# Side-chain replacements in a nanobody against a Miniimonas RidA protein

The target was a RidA family protein from Miniimonas.

Target sequence: MTDITRTATPFSYSAAVAAGDLVFLGLHRGFGDDLVAQLDGAIEGVTATLSGYGVSLTSLVKVNVWLRDVADLPTMEHRFERYFPGGEYPARMTATTQFFDADCLVMVEGIAYRGPQG

Starting nanobody (VHH), numbered sequentially along the chain: DVQLVESGGGLVQAGGSLGLSCAASGTTRLAVRMGWYRQAPGKQREMVATSSLLGIIKYADSAKGRFTISRDNAKNTVYLQMNSLKPEDTAVYYCNYELGGFEYGPIDYWGQGTQVTVSS

A model of the two together, with the target as the first chain:
Amino acid sequence: MTDITRTATPFSYSAAVAAGDLVFLGLHRGFGDDLVAQLDGAIEGVTATLSGYGVSLTSLVKVNVWLRDVADLPTMEHRFERYFPGGEYPARMTATTQFFDADCLVMVEGIAYRGPQG
Amino acid sequence: DVQLVESGGGLVQAGGSLGLSCAASGTTRLAVRMGWYRQAPGKQREMVATSSLLGIIKYADSAKGRFTISRDNAKNTVYLQMNSLKPEDTAVYYCNYELGGFEYGPIDYWGQGTQVTVSS
């Protein structure tokens, strides 16, 4: 029987929902003056959320990156290389969107594979 | 709720050393940032050192070269090694545990504080 577990936020969404072998990540963002600072914060948040399931960024199989400005795409892509130094990248889709917070440049969500649960 | 327990404070003579530690419990989720802040009587709380999950470390100017922050994610614990202590370092030292990644900002948890007193 597959259990559903949730990583709560103080808001009306979960940071993650684990179902069987998969962890579905909700919205993650960081703060700072530029795209790199915000992206680093988002990825630190994903890392922190995944740690609650005993896994790391290497467990990511899928990410969606949402950008406010398509012009930030090259910067985002170059920074992403640093998060996966072994070159084993998750599947990624990148898109643009509007954010409620005018200062927000990037948000990240994704899916991790944590393996069989005993 | 996250619970933080600081230890390692005390009385030390100028030039001496102290090691502080802060263990977090009540969560399996790692902080995006942990750190040490201090507050001397009549002053505002100030950052001393912080360490992020990606390995970004920051020190206050007054701490650089004398203090070293480290963290052990397996024990969910942050440390501050304080060397070459001066009377000006006398303060209550607070552990900070920052949960982040959230849309509307991080959530900070604070320890009760541990007193460090440096005598001349």
């Amino acid at each position: 029987m597959t259990d559903i577990t949730r990583t709560a936020t103080p808001f009306s969404y979960s940071a993650a929902v684990a179902a069987g072998d998969l962890v579905f990540l909700g919205l993650h963002r960081g703060f700072g003056d530029d795209l790199v600072a915000q992206l680093d914060g988002a990825i630190e948040g994903v890392t922190a959320t995944l740690s609650g399931y005993g896994v790391s960024l290497t467990s990511l199989v899928k990410v969606n990156v949402w950008l406010r400005d398509v012009a930030d795409l090259p910067t985002m892509e170059h920074r992403f290389e640093r998060y996966f130094p072994g070159g084993e990248y998750p599947a990624r889709m990148t898109a643009t969107t509007q954010f409620f917070d005018a200062d927000c440049l990037v948000m990240v969500e994704g899916i991790a594979y944590r393996g069989p649960q005993g | 709720d996250v619970q933080l327990v600081e230890s390692g404070g005390g009385l030390v003579q100028a030039g001496g050393s102290l090691g502080l530690s802060c263990a977090a419990s009540g969560t399996t989720r790692l902080a995006v940032r942990m750190g040490w802040y201090r507050q001397a009587p009549g002053k505002q709380r100030e950052m001393v050192a912080t360490s992020s999950l990606l390995g970004i470390i920051k020190y206050a100017d007054s701490a650089k070269g004398r203090f070293t922050i480290s963290r052990d994610n397996a024990k969910n614990t942050v440390y501050l090694q304080m060397n070459s202590l001066k009377p000006e370092d006398t303060a209550v030292y607070y552990c900070n545990y920052e949960l982040g990644g959230f849309e509307y900002g991080p959530i900070d948890y604070w320890g009760q504080g541990t007193q460090v007193t440096v005598s001349s």

All structures were modeled, and all effects on binding were predictions that no experiment had checked.

## Phe102Tyr

In the starting design, which served as the first template, CDR3 residue Phe102 lay against target Thr9 and Phe11. With tyrosine there, the variant scored about level and was not kept. The ring also reached target Pro10, but the added hydroxyl apparently offered little.

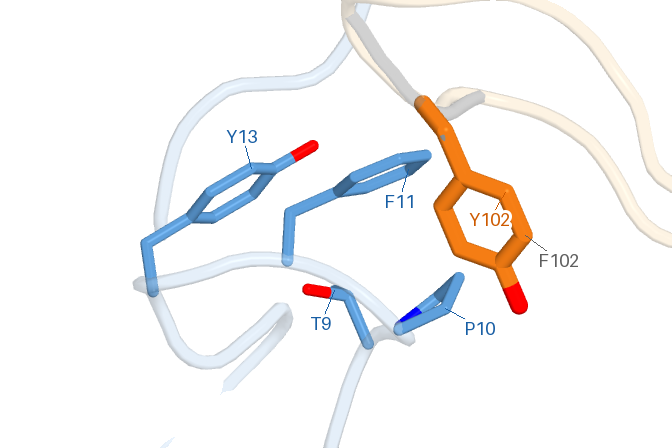
Phe102Tyr, with the old side chain in gray, the new one in orange, and target Thr9, Pro10, Phe11 and Tyr13 in blue. Throughout, dashed lines are the polar contacts of just the one model drawn; some don't hold up in repeat predictions, and the text doesn't count them.

## Val32Leu

Leucine replaced CDR1 residue Val32, which rested on Glu44 in a target helix. This variant came out far behind in the prediction. It could not be placed reliably on the target, perhaps because the longer side chain fitted poorly among this template's neighboring residues.

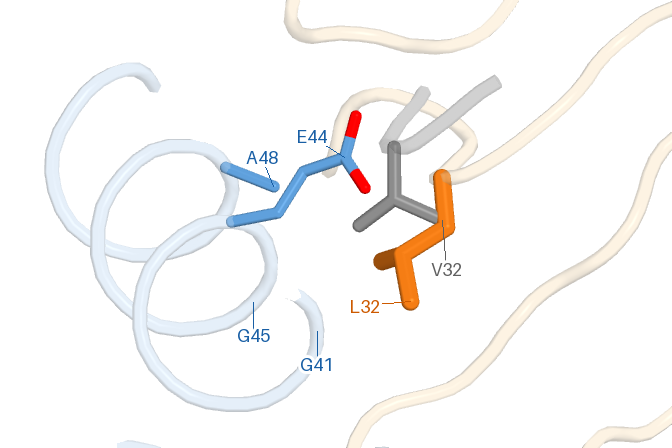
Val32Leu beside target Gly41, Glu44, Gly45 and Ala48.

## Glu103Arg

This replacement reversed the charge of CDR3 residue Glu103, which touched target Tyr13, Leu27 and Met107 and had backbone hydrogen bonds with target Tyr13 and Arg29. The prediction was essentially unchanged, and the template stayed. Arginine met target Leu27 and Phe100 and formed a salt bridge with target Asp101, plausibly offsetting the lost hydrogen bonds.

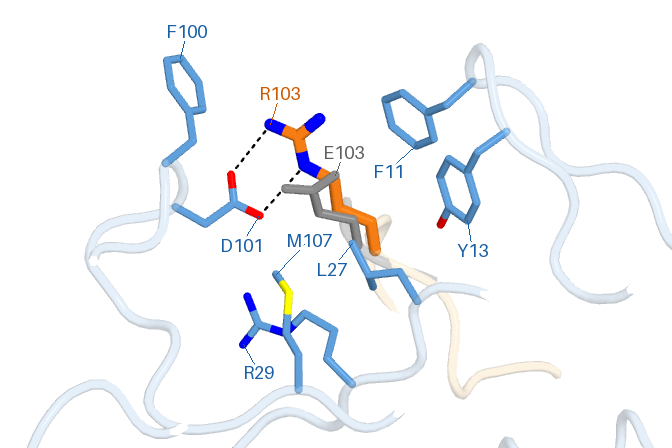
Glu103Arg among target Tyr13, Leu27, Arg29, Phe100 and Asp101.

## Leu53Lys/Leu54Pro/Phe102Tyr

Two CDR2 replacements accompanied Phe102Tyr. Binder Leu53 had contacted target Glu44, Thr47 and Ala48, while Leu54 touched target Asp40, Glu44 and Tyr83 and made a backbone hydrogen bond to Glu44. The combination scored far below the template and gave no dependable binding arrangement. Since the tyrosine alone had been neutral, the CDR2 changes were the likelier cause.

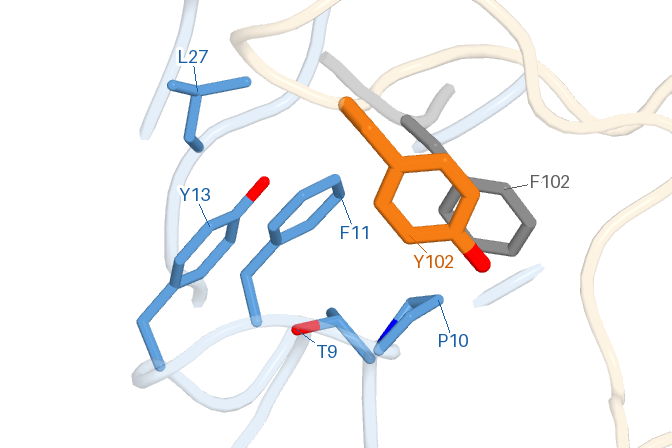
Phe102Tyr near target Thr9, Pro10, Phe11 and Tyr13.

## Leu54Phe

Binder Leu54, next to target Asp40, Glu44 and Tyr83, became phenylalanine. The result was roughly a tie, so leucine remained. The ring lay against target Ile43, Glu44 and Thr47, the backbone hydrogen bond survived, and binder Thr28 gained one to the backbone of target Gly52. This site seemed to accommodate a larger hydrophobic group without rewarding it.

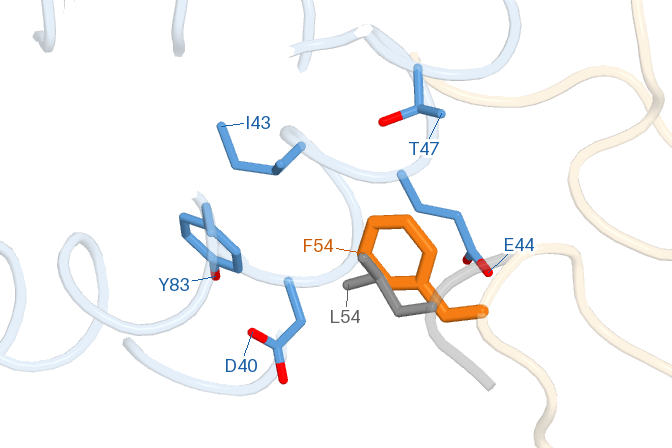
Leu54Phe with target Asp40, Ile43, Glu44, Thr47 and Tyr83.

## Arg29Leu/Tyr104Asp

Before these replacements, binder Arg29 touched target Ala48 and hydrogen-bonded to Thr49, and binder Tyr104 leaned on target Phe11. The pair came out far behind. No trustworthy complex emerged. Removing the hydrogen-bond donor or putting a carboxylate beside an aromatic ring could each have been responsible.

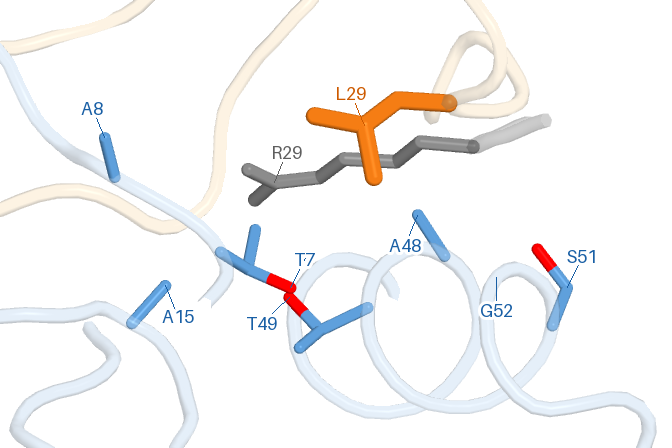
Arg29Leu near target Ala48, Thr49, Ser51 and Gly52.

## Ser52Ile/Leu53Ala

Binder Ser52, hydrogen-bonded to target Glu44, became isoleucine, and Leu53, on the same target helix, became alanine. The variant scored far below the template, with its position on the target unresolved. Isoleucine lacks serine's hydroxyl and alanine covers less surface than leucine, so either might have loosened the modeled hold on the helix.

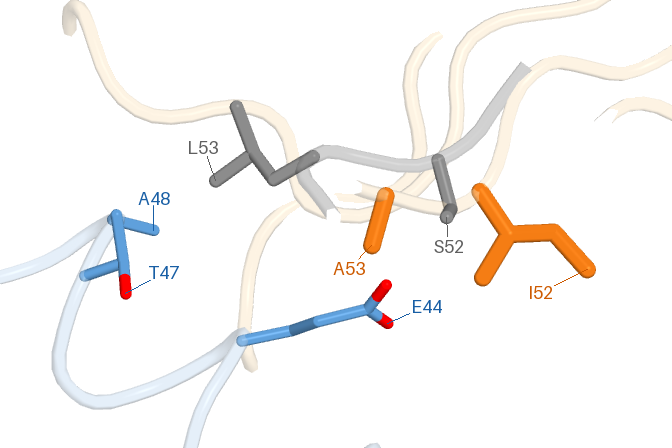
Ser52Ile/Leu53Ala overlaid on the template's pose, with target Glu44, Thr47 and Ala48.

## Gly100Lys

CDR3 residue Gly100, which only grazed target Gly45, was changed to lysine. The prediction put this variant far behind. It had no well-defined placement, and a long, positive side chain may have been hard to fit so close to the helix.

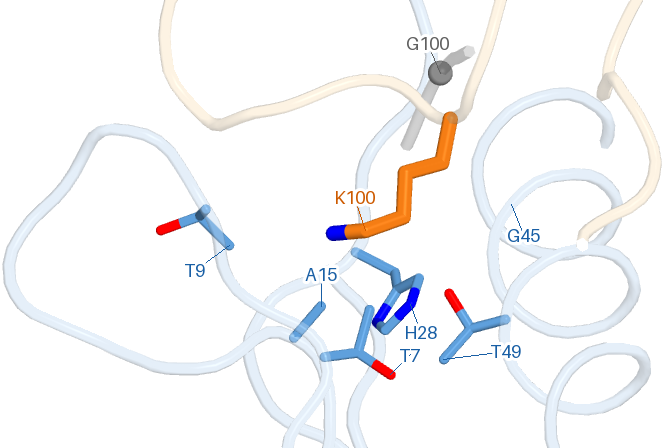
Gly100Lys with target His28, Gly45 and Thr49.

## Leu53Asn

Asparagine took the place of binder Leu53, which sat against target Glu44, Thr47 and Ala48. This variant came out far ahead in the prediction and became the template.

Asn53 still touched Glu44 and Thr47 and added a hydrogen bond to the Glu44 backbone. Binder Arg29 gained a hydrogen bond to the backbone of target Gly45, while binder Leu30 and Ser52 settled against target Ala48 and Glu44, respectively. Binder Leu30 and Leu54 lost their backbone hydrogen bonds to the target, and Leu54 left target Asp40. A compact amide able to bond with the helix backbone probably suited this spot better than a purely hydrophobic group.

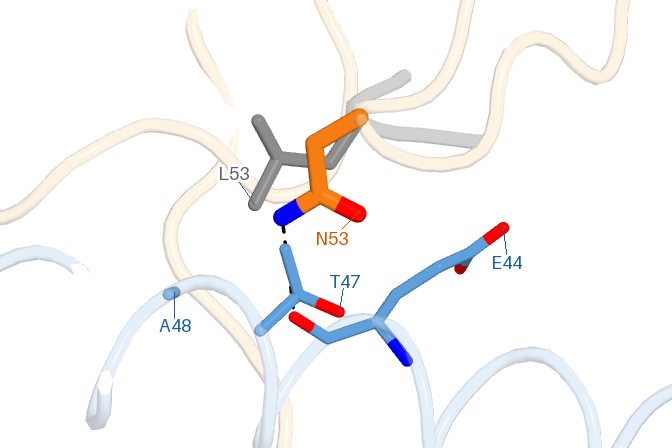
Leu53Asn beside target Glu44, Thr47 and Ala48.

## Leu30Phe/Glu103Trp/Gly105Tyr

Aromatic residues replaced binder Leu30, which touched target Ala48 and Ser51, binder Glu103, now on target Leu27, and binder Gly105, which brushed target Phe31. Together they scored far below the new template. Phe30 met target Thr7 instead, and both new CDR3 rings contacted target Phe11. Binder Phe102 gained contacts, but binder Arg29 lost its bonds to the helix, suggesting that the added bulk displaced CDR1.

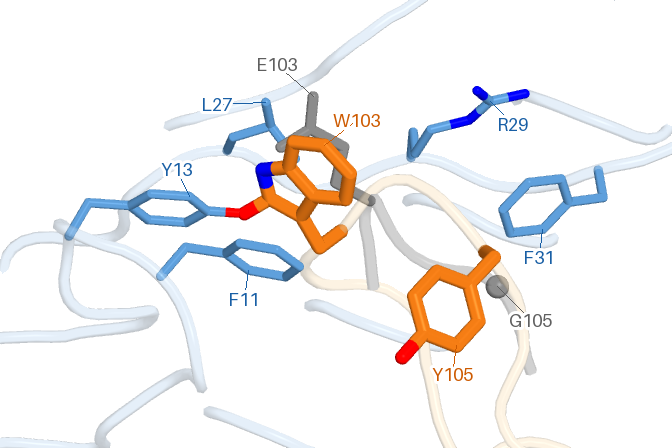
Glu103Trp/Gly105Tyr with target Phe11, Leu27 and Phe31.

## Arg29Lys/Val32Pro/Asn53Thr

All three original residues faced the target helix: binder Arg29 at Gly45, Ala48 and Thr49, binder Val32 at Glu44, and binder Asn53 at Glu44 and Thr47. The variant fell far behind in the prediction. Thr53 preserved the hydrogen bond to the Glu44 backbone and Pro32 lay along the helix, but Lys29 moved to target Thr7, and binder Gly101 lost its backbone pairing with target Arg29. The bond from position 53 was evidently not sufficient by itself.

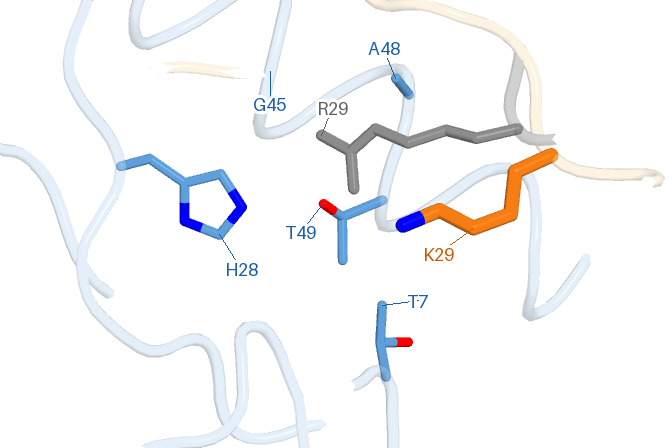
Arg29Lys with target Thr7, Gly45, Ala48 and Thr49.

## Gly100Asp/Glu103Arg

Binder Gly100, scarcely reaching target Gly45, became aspartate, and Glu103, against target Leu27, became arginine. This pair scored above the template and was carried forward.

Asp100 made fuller contact with Gly45, while Arg103 lay against target Phe11 and Leu27 and formed a salt bridge with target Asp101. Binder Phe102 picked up target Thr9 and Ala15, although binder Arg29 lost its hydrogen bonds to the helix. A better-seated CDR3 probably outweighed that loss. Glu103Arg had been neutral earlier, so the gain may have depended on Asp100 or the Asn53 background.

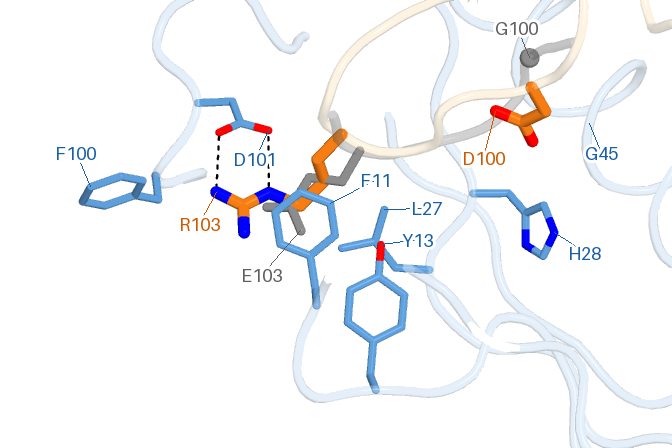
Gly100Asp/Glu103Arg with target Phe11, Leu27, Gly45 and Asp101.

## Ser52Tyr/Leu54Arg

Larger residues replaced binder Ser52, still hydrogen-bonded to target Glu44, and Leu54, now touching target Ile43, Glu44 and Tyr83. They came out far behind, without a credible docked structure. Tyrosine may have crowded the serine's site, or arginine may have suited the partly hydrophobic patch poorly.

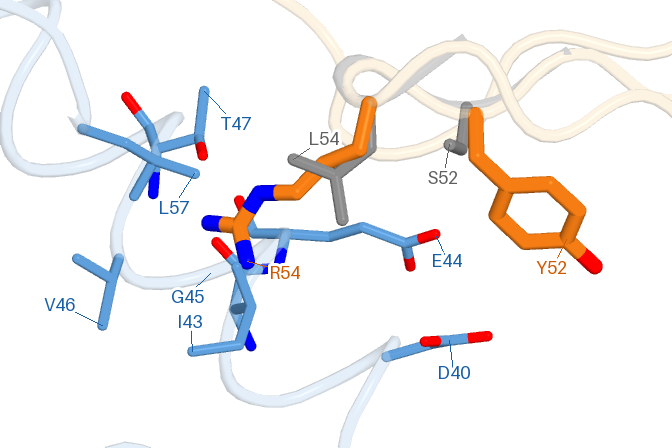
Ser52Tyr/Leu54Arg superimposed on the template's pose, with target Asp40, Ile43, Glu44 and Thr47.

## Asn53Phe/Arg103Gln/Tyr104Arg

In the template, Asn53 bonded to the backbone of target Glu44, Arg103 paired with target Asp101, and Tyr104 covered target Pro10 and Phe11. Replacing all three gave a variant that scored far below it. Phe53 touched only target Thr47, while Gln103 and Arg104 kept their predecessors' nonpolar contacts. Losing the hydrogen bond and salt bridge was a likely cost, and binder Leu30 also left target Ala48.

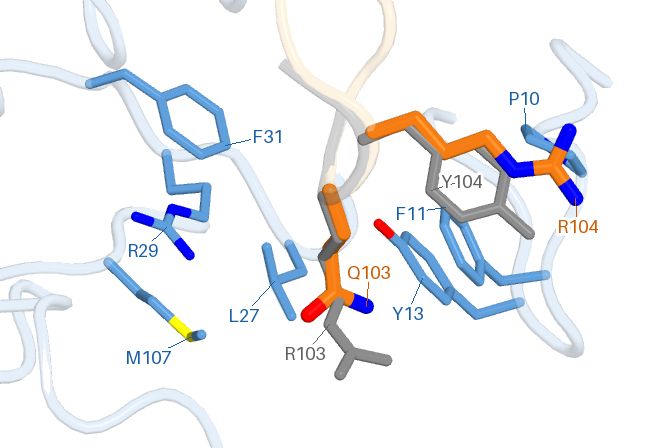
Arg103Gln/Tyr104Arg beside target Pro10, Phe11 and Leu27.

## Asn53Gly/Arg103Lys/Tyr104Ala

The same binder residues, facing target Glu44, Asp101 and the Pro10–Phe11 loop, were exchanged for smaller ones. This set also came out far behind. Gly53 merely skimmed target Thr47, and Ala104 retained only Phe11. Lys103 reached target Phe11 and Tyr13, with a backbone hydrogen bond to the latter, but made no salt bridge. Positive charge alone therefore seemed not to guarantee that pairing, though the three effects could not be separated.

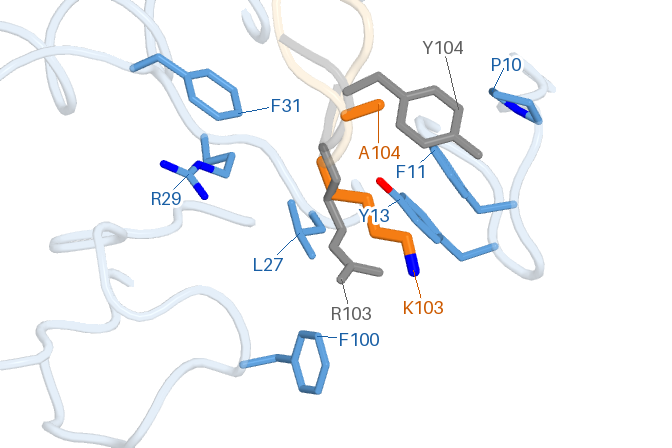
Arg103Lys/Tyr104Ala with target Pro10, Phe11 and Tyr13.

## Val32Leu/Phe102Tyr/Asp108Asn

Binder Val32 touched target Glu44, binder Phe102 touched target Thr9 and Ala15, and binder Asp108 had no consistent target partner. With all three replaced, the variant came out ahead in the prediction and became the template.

Leu32 stayed on Glu44, Tyr102 added target Pro10, and Asn108 still lacked a steady contact, while binder Asp100 eased away from target Gly45. These contacts did not clearly explain the gain. Val32Leu had been very costly in the starting design and Phe102Tyr neutral, suggesting that the surrounding sequence mattered.

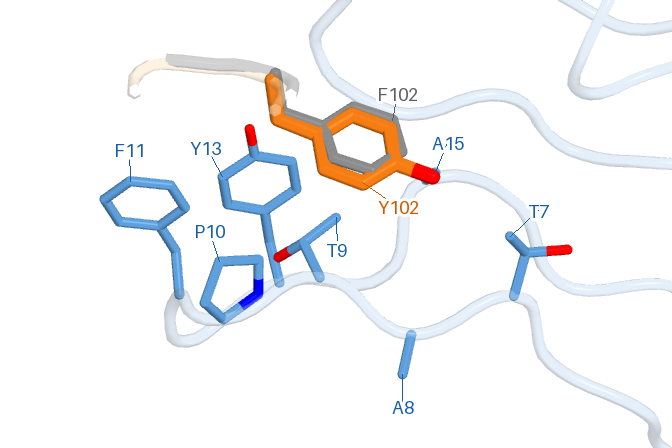
Phe102Tyr with target Thr9, Pro10 and Ala15.

## Asn53Tyr/Leu54Ile/Asp100Pro

These replacements affected binder Asn53 at target Glu44 and Thr47, binder Leu54 at target Ile43, Glu44 and Tyr83, and binder Asp100, lightly touching target His28 and Gly45. The variant scored far below the template and had no reliable orientation on the target. Removal of the amide, altered branching at position 54 and a stiffer CDR3 were all possible causes.

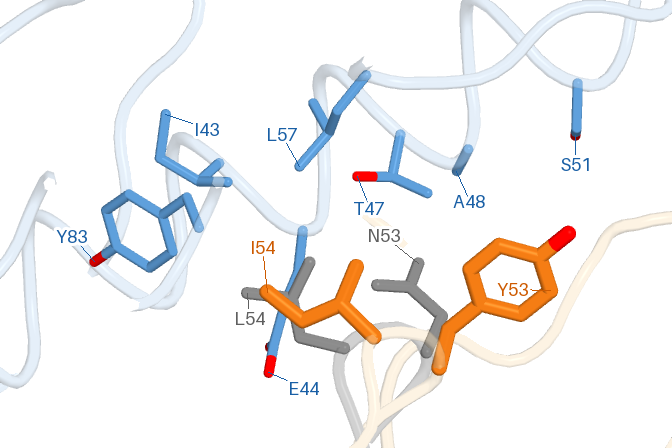
Asn53Tyr/Leu54Ile with target Ile43, Glu44, Thr47 and Tyr83.

## The resulting design and the target's preferences

The best design carried Val32Leu/Leu53Asn/Gly100Asp/Phe102Tyr/Glu103Arg/Asp108Asn. It scored far above the starting nanobody, and its interface was predicted with confidence.

Final sequence: DVQLVESGGGLVQAGGSLGLSCAASGTTRLALRMGWYRQAPGKQREMVATSSNLGIIKYADSAKGRFTISRDNAKNTVYLQMNSLKPEDTAVYYCNYELDGYRYGPINYWGQGTQVTVSS

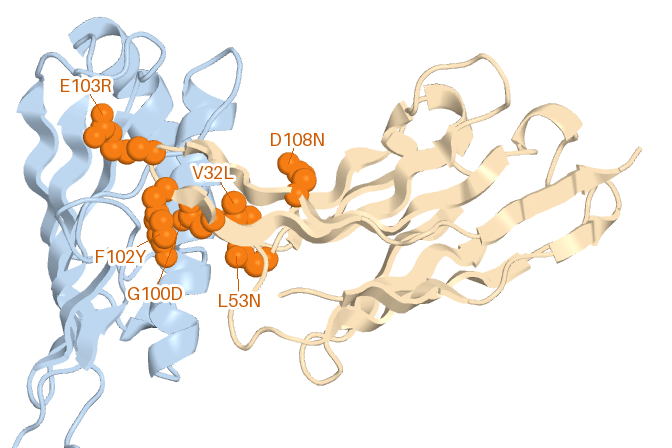
The final complex, with the target in pale blue, the binder in pale orange and the changed side chains as orange spheres.

The predictions favored a binder that gathered CDR1 and CDR2 around target Glu44. The clearest preference was for asparagine at binder position 53, hydrogen-bonded to that residue's backbone. Around it, binder Ser52 supplied a small hydroxyl side chain, Arg33 a salt bridge and Leu32 nonpolar contact. Position 54 accepted hydrophobic leucine or phenylalanine, and Leu30 covered target Ala48 and Ser51.

In CDR3, the favored design set aromatic rings at 102 and 104 against the target's Thr9–Phe11 loop, and combined aspartate at 100 with an arginine at 103 that reached target Asp101.

The predictions argued against lysine at binder position 100, and against combinations that enlarged Ser52, replaced Asn53, put proline or arginine at 54, or removed the ring at 104. Most of those cautions came from grouped replacements, so they applied more firmly to the combinations than to any single residue.